# Nanobody substitutions at the interface with a Hyphomonas toxin

Target, a toxin from Hyphomonas (possibly a single domain of it): MNIDFSREAEADIAAINRNGIRLFGVQQAQKYATEMAEAFRFIAEYPLASPVRNELDRPVRVRLFGSHVILYEIREEVALILRIRHGHEDWSAD

Starting nanobody (VHH), numbered sequentially along the chain: DVQLQASGGGSVQAGGSLRLSCVASQNVYLFVIVGWYRQVPGSQRERVALIIGNFIIYAGSVEGRFTISRDNAKNSIYLQMNNLKPEDSAVYYCRAINDGEYWGQGTQVTVSS

Predicted starting complex, target first:
């Protein structure tokens, strides 16, 4: 399935990378970016495998990687990555 | 500060090819996201292709025809565009993200029928 990113998801990726470089250095941030890319690849290959969170304002699917959560939904045969949030963030404010 | 210099645009007939280049003032391997976007006057800028880490995505309208790549030795990001169509006519912008977000100045692509 094709995968796409919201503007907000792209900003989330940038912030994760920026914080990773600042806290852990470039090499560790690059390793984490590889783990993130593997999660995107999994979503592209198995878009229906991740559980739906029905308690949110809209039905979104949730995929974990590292300390982060990928929020996505399927629209028009595209897996749209909506947000990438830290596991402790309040997702109801999306 | 990072600067991106886009080039390689021009006019071609439908079915033709162009290769866009984007030279960065810093090593491109430092960017978590590199990509190409395009804009037609009066429309929003749309994503054409991205590299995120080692993951590559394309807009559905260009998949199979366009190829994004990066060359760390030349600090460059490329977009190879094959089998061009009139609807591919736009200003093409390169984008790179590391600790900030950076855009190239754009290069015009015009495809005549």
């Amino acid at each position: 399935m094709n995968i796409d990113f919201s503007r907000e998801a792209e900003a989330d990726i940038a912030a994760i990378n920026r914080n990773g470089i600042r806290l852990f250095g470039v090499q560790q941030a690059q390793k984490y970016a590889t783990e993130m890319a593997e999660a995107f690849r999994f979503i592209a290959e198995y878009p229906l495998a991740s559980p739906v969170r029905n308690e949110l304002d809209r039905p979104v699917r949730v995929r974990l990687f590292g300390s982060h959560v990928i929020l996505y939904e399927i629209r028009e045969e595209v897996a749209l990555i909506l947000r990438i949030r830290h596991g402790h963030e309040d997702w109801s404010a999306d | 500060d990072v600067q991106l210099q886009a080039s390689g645009g021009g006019s071609v007939q439908a079915g033709g090819s162009l290769r866009l280049s984007c030279v960065a003032s810093q090593n491109v391997y430092l960017f978590v996201i590199v990509g190409w976007y395009r804009q037609v006057p009066g429309s929003q800028r749309e994503r054409v292709a991205l590299i995120i880490g080692n993951f590559i995505i394309y807009a559905g309208s260009v998949e199979g025809r366009f190829t994004i790549s990066r060359d760390n030795a030349k600090n460059s990001i490329y977009l190879q565009m094959n089998n061009l169509k009139p609807e591919d006519s736009a200003v093409y912008y390169c984008r790179a993200i590391n600790d900030g977000e950076y855009w190239g100045q754009g290069t015009q692509v015009t495809v005549s029928s």

All structures and binding effects described here were computed, and none was measured.

## 1. N54I/N98R

With N54I in CDR2 and N98R in CDR3, predicted affinity was essentially unchanged, and the starting design remained the parent. Asn54 had hydrogen-bonded to target Arg41, whereas isoleucine made only nonpolar contact. Arg98 kept the hydrogen bond to target Asn17, a backbone interaction that needs no particular side chain. New contacts from binder Ile33 and Leu50 to target Glu10 may have offset the lost bonding.

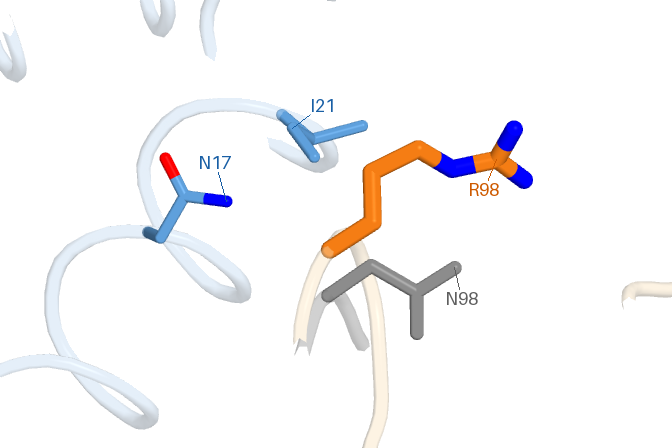
N98R near target Asn17 and Ile21, with the old side chain in gray, the new one in orange and target residues in blue. The close-ups each come from a single predicted structure, whose polar contacts are dashed; the text goes by what most predictions agree on, which may be fewer bonds.

## 2. I33L/N98I

The I33L/N98I candidate was predicted to be tolerated, without displacing the parent. In CDR1, Ile33 had rested against target Ile13, which the differently branched leucine only grazed. Ile98 preserved the backbone bond to target Asn17, again suggesting little dependence on this side chain. Elsewhere, binder Asp99 gained a backbone hydrogen bond to target Arg18, while binder Asn54 lost a bond to target Arg41.

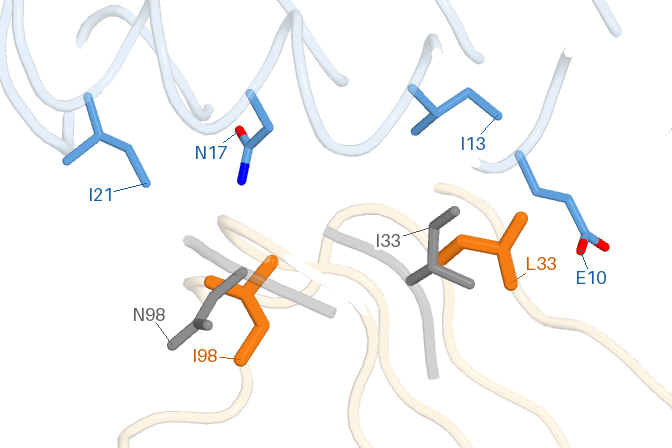
N98I and I33L with target Glu10, Ile13, Asn17 and Ile21.

## 3. I52W/N54V

Predicted binding was weaker with the CDR2 pair I52W/N54V, which was discarded. Ile52 had lain against target Phe5 and Ile13. The bulkier tryptophan left Phe5, kept Ile13, reached Ala33, Met36 and Phe40, and hydrogen-bonded to Asn17. Val54 gave up the hydrogen bonds to target Arg41, and binder Phe55 also lost contact with that arginine. Disengagement from Arg41 may have outweighed the tryptophan's gains, although the two substitutions were not separated.

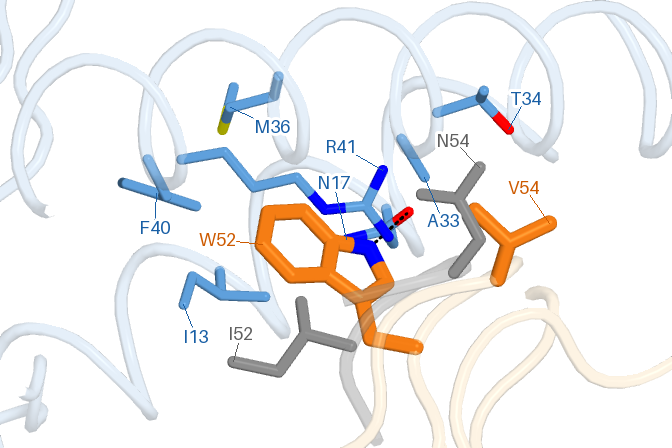
I52W and N54V among target Ile13, Asn17, Ala33, Thr34, Met36, Phe40 and Arg41.

## 4. I52E/F55I

For I52E/F55I, the predicted effect was negative, and the parent was kept. Glu52 contacted target Phe5 and Phe40 but no longer Ile13, placing a carboxylate in nonpolar surroundings, where shedding water is probably costly. Phe55 had spanned target Ile3, Ala37, Phe40 and Arg41, of which the smaller isoleucine retained Ile3 and Phe40. Binder Asn54 also lost a hydrogen bond to target Arg41. Either substitution could have contributed.

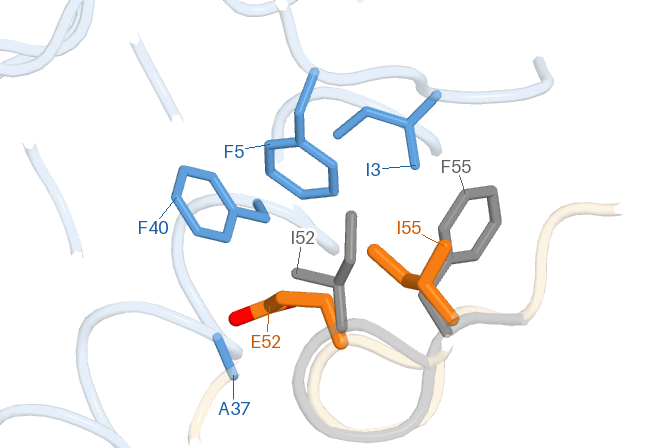
F55I and I52E with target Ile3, Phe5, Ala37 and Phe40, the old binder superimposed on the new pose.

## 5. R95K/D99Q

In CDR3, R95K/D99Q had a neutral predicted effect and was not adopted. Lysine kept the positive charge and the salt bridge that Arg95 had made with target Glu10. Asp99 had only brushed target Arg18, while the longer, uncharged glutamine lay against both Arg18 and Ile21. The added contact brought no evident net benefit.

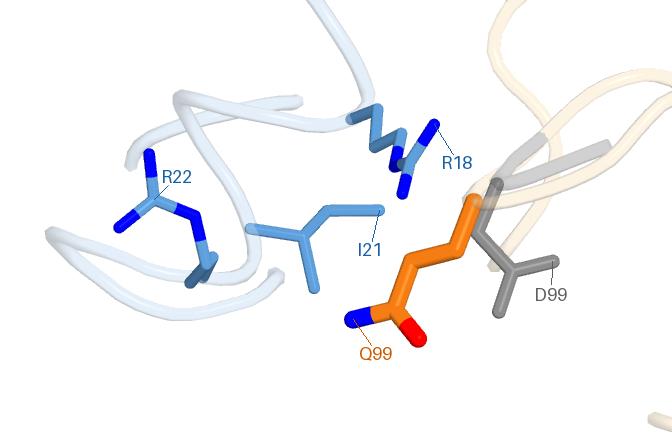
D99Q beside target Arg18, Ile21 and Arg22.

## 6. I52W/I57V

Predicted affinity held steady with I52W/I57V, leaving the parent in place. Trp52 again exchanged target Phe5 for Ala33, Met36 and Phe40 while keeping Ile13. Shortening CDR2 residue Ile57 preserved its contact with Phe5 on the target's strand but lost Ile3. Tryptophan could therefore be accommodated, which suggested that the decline in candidate 3 involved Val54 or that particular pairing. Binder Phe55 lost target Arg41 in both candidates, so that loss alone did not explain the difference.

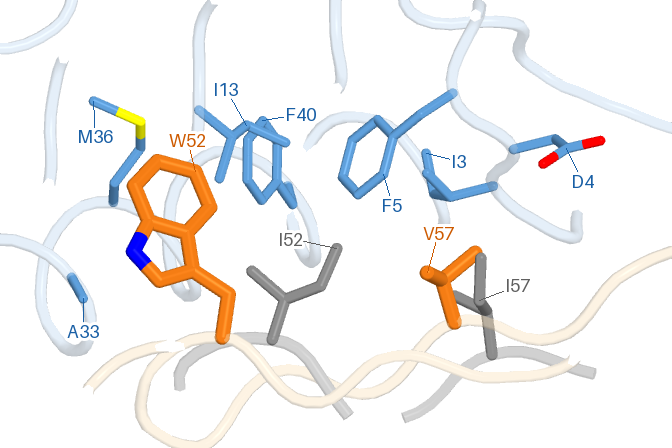
I52W and I57V with target Ile3, Asp4, Phe5, Ile13, Ala33, Met36 and Phe40.

## 7. F55Y/I57L

F55Y/I57L was computed to bind about as well as the parent and was not carried forward. Tyrosine maintained the aromatic contacts with target Ala37, Phe40 and Arg41, and Leu57 stayed against target Phe5. Both positions lost target Ile3, suggesting that this contact was dispensable while the neighboring phenylalanines remained covered.

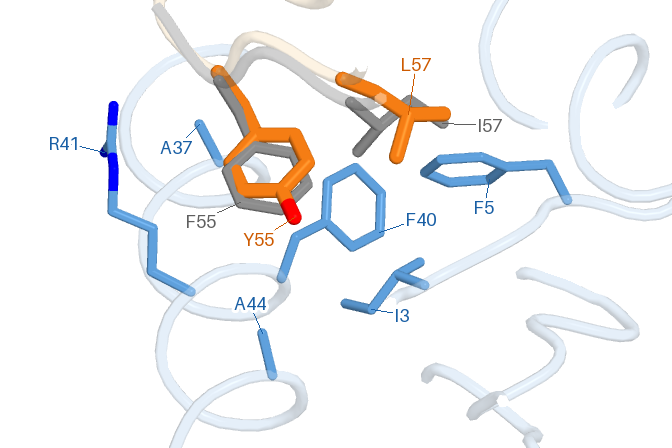
F55Y and I57L with target Ile3, Phe5, Ala37, Phe40, Arg41 and Ala44.

## 8. Y29I/R95E

The combination Y29I/R95E was predicted to be tolerated, and the parent stood. In CDR1, Tyr29 had made a backbone hydrogen bond to target Gln30, but isoleucine had no persistent contact. Reversing the charge at binder position 95 abolished the salt bridge to target Glu10. Binder Ile97 gained a backbone bond to target Asn17, yet the contacts did not readily explain why these losses cost so little.

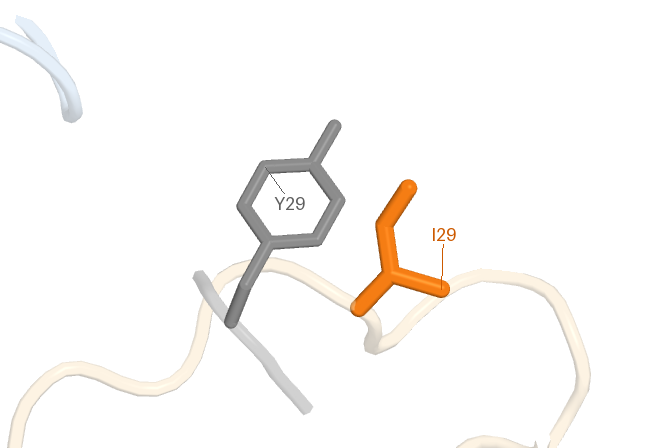
Y29I, with the old binder superimposed on the new pose and no target residue near enough to be drawn.

## 9. R95K

On its own, R95K left predicted binding much the same and was not retained. Lysine reproduced arginine's salt bridge with target Glu10. Either cation could thus serve, and candidate 8 had suggested that the ion pair contributed little overall.

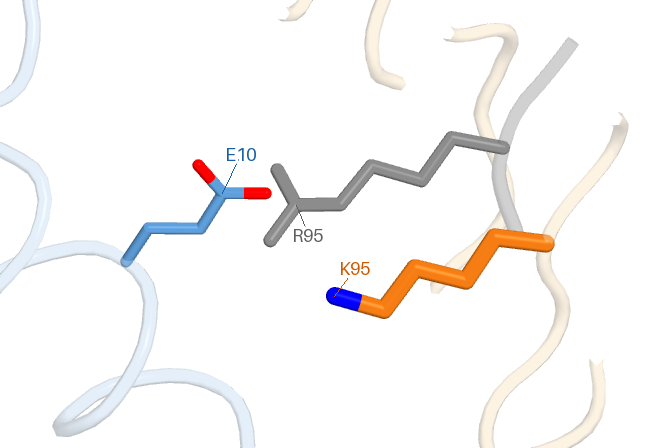
R95K next to target Glu10.

## 10. I52S/N98T

No clear change in predicted affinity followed I52S/N98T, so the parent was kept. The small, polar Ser52 lost target Phe5 and Ile13 and only skimmed Ala37 and Phe40, while Thr98 maintained the backbone bond to target Asn17. The pose shifted, bringing binder Ile33 and Leu50 onto target Phe5 as binder Ile57 left it. These neighbors may have compensated for the missing isoleucine.

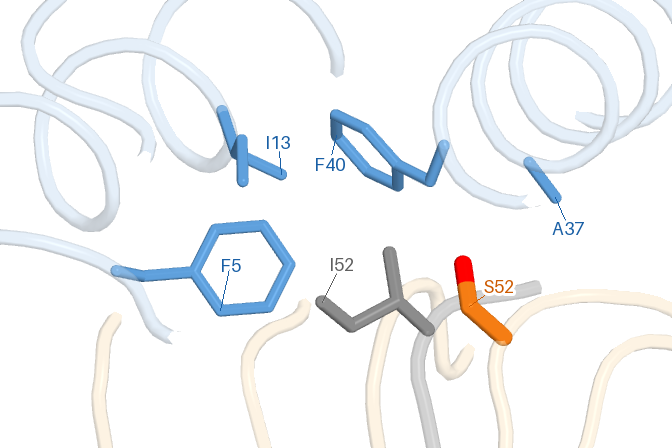
I52S with target Phe5, Ile13, Ala37 and Phe40.

## 11. I52V/F55L

Predicted affinity rose with I52V/F55L, and this candidate became the parent. Val52 kept target Phe5 and exchanged Ile13 for Phe40. Leu55 kept target Phe40 and gained Phe5, giving up Ile3, Ala37 and Arg41. Both smaller aliphatic side chains thus converged on the same aromatic rings, plausibly fitting this patch more snugly without the charge introduced in candidate 4. The gain came despite loss of the hydrogen bond from framework Tyr37 to target Glu10, and could not be assigned to either substitution alone.

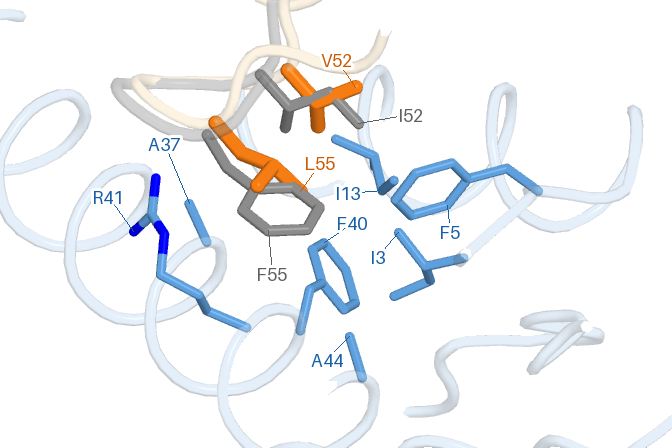
F55L and I52V with target Ile3, Phe5, Ile13, Ala37, Phe40, Arg41 and Ala44.

## 12. I33T

The single substitution I33T was predicted to be damaging and was dropped. In the new parent, Ile33 lay against target Glu10 and Ile13, whereas threonine hydrogen-bonded to Asn17. Binder Tyr37 recovered its bond to target Glu10, but binder Val32 lost target Ile13, and both Val52 and Leu55 lost target Phe5. The new polar interaction may have favored a poorer arrangement of the surrounding nonpolar residues.

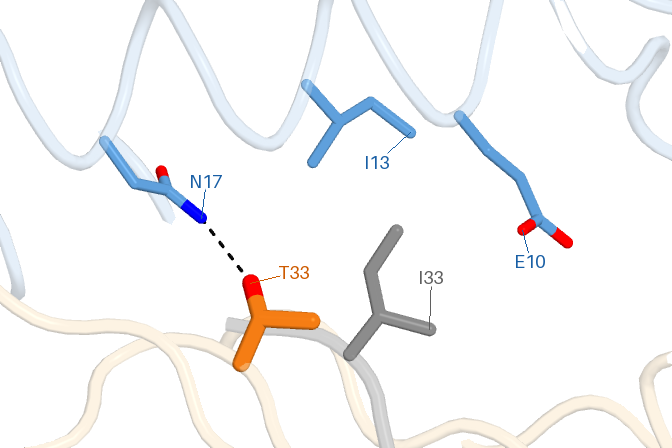
I33T with target Glu10, Ile13 and Asn17.

## 13. N54E/D99K

N54E/D99K was computed to be strongly unfavorable and was rejected. In the parent, Asn54 made a backbone hydrogen bond to target Arg41, and Asp99 lay at the fringe of target Arg18. The candidate could not be placed reliably on the target, so its contacts were unknown. Lys99 might have been repelled by Arg18, while Glu54, although complementary in charge to Arg41, might have fitted poorly. Neither explanation was tested separately.

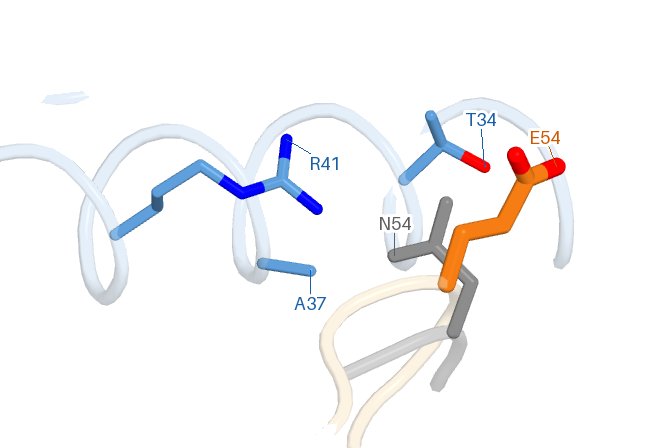
N54E with target Thr34, Ala37 and Arg41.

## 14. I33G/E101S

With I33G/E101S, predicted binding was comparable to that of the parent, which was retained. Glycine removed the contacts of Ile33 with target Glu10 and Ile13, and CDR3 position 101 had no stable contact before or after. Binder Val52 and Leu55 again lost target Phe5. Those losses alone therefore could not account for the I33T result. A penalty specific to threonine, or compensation by Ser101, remained possible.

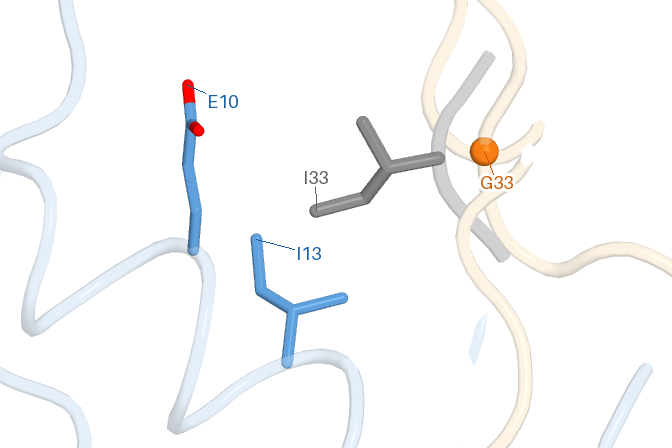
I33G near target Glu10 and Ile13.

## 15. I97L

The CDR3 substitution I97L was predicted to be advantageous, giving a new parent. Isoleucine had contacted target Ala14, and leucine kept that contact while also reaching Glu10, one helical turn away. Binder Asn98 gained a backbone hydrogen bond to target Arg18. Because the two side chains are isomers, the benefit probably came from shape, with leucine's more distant branch lying better along the helix.

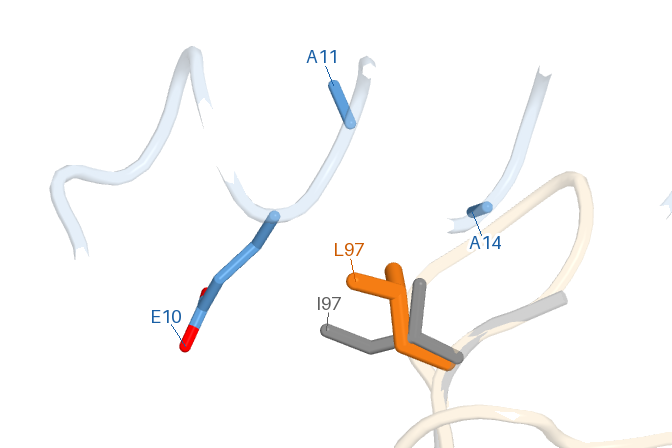
I97L with target Glu10, Ala11 and Ala14.

## 16. G53A/N98D

For G53A/N98D, the predicted effect was positive, and both substitutions were carried forward. In CDR2, Gly53 had scarcely reached target Ala33, and the added methyl group made nonpolar contact there. Asp98 lost the backbone bond to target Arg18 and only lightly touched Ala14 and Arg18. Filling a small gap, stiffening the loop and adding negative charge near an arginine were all plausible contributions, but neither substitution was examined alone.

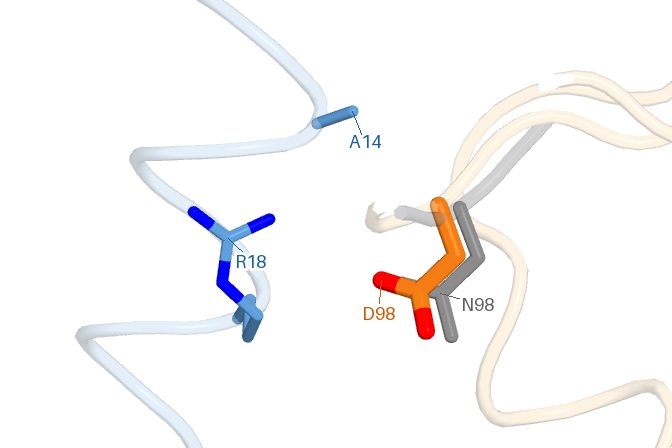
N98D near target Ala14 and Arg18.

## 17. Y29L

Y29L made no appreciable difference to predicted affinity and was not adopted. Tyr29 in this parent rested against target Val26, while leucine contacted Gln30 instead. Together with candidate 8, this suggested that the position had no strict need for an aromatic ring.

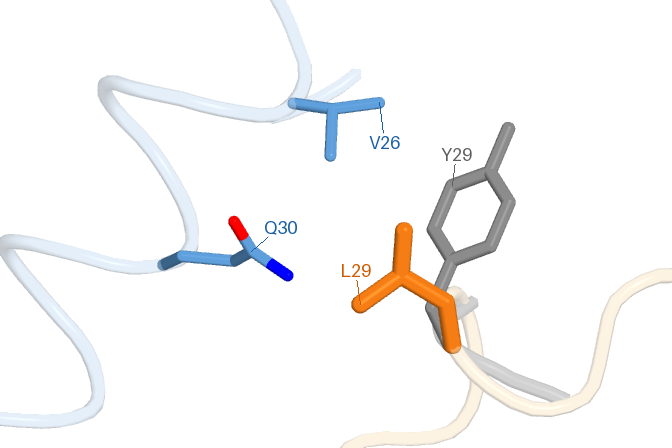
Y29L with target Val26 and Gln30.

## Final design and target preferences

The best design was candidate 16, which carried I52V/G53A/F55L/I97L/N98D. Its interface was modelled with confidence, and its predicted binding was far stronger than that of the starting nanobody.

Final sequence: DVQLQASGGGSVQAGGSLRLSCVASQNVYLFVIVGWYRQVPGSQRERVALIVANLIIYAGSVEGRFTISRDNAKNSIYLQMNNLKPEDSAVYYCRALDDGEYWGQGTQVTVSS

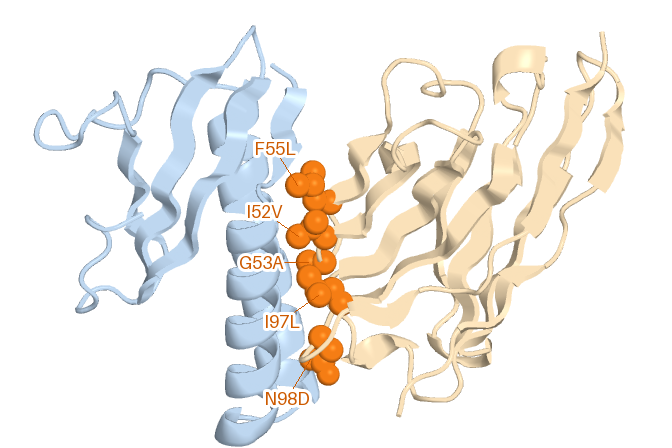
The final complex, with the target in pale blue, the binder in pale orange and side chains that differ from the start as orange spheres.

The predictions favored compact, nonpolar CDR2 side chains against the hydrophobic patch between the target's strand and helices. In the final model, binder Val52 covered target Phe5 and Ile13, Leu55 met Phe5, Phe40 and Arg41, Ile57 lay against Ile3 and Phe5, and Ala53 touched Ala33. Extra bulk at position 52 brought no gain. Along the target helix bearing Glu10, Ile13 and Ala14, aliphatic residues suited binder positions 32, 33 and 97, with leucine preferred over isoleucine at 97.

Polar contacts surrounded this core. Binder Asn54 hydrogen-bonded to target Arg41, and the backbone of binder Leu30 bonded to target Asn17. Salt bridges joined binder Arg47, Arg95, Asp99 and Glu101 to target Asp4, Glu10, Arg18 and Arg7, respectively, although Arg95 also lay near the like-charged Arg7. Binder positions 29, 95 and 98 accepted varied side chains, and additional contacts did not reliably raise predicted affinity.

The predictions argued against threonine at binder position 33 and against the pairs I52W/N54V, I52E/F55I and especially N54E/D99K. By inference, they favored keeping charge out of the phenylalanine patch, retaining asparagine beside target Arg41, and placing acidic rather than basic side chains near target Arg18.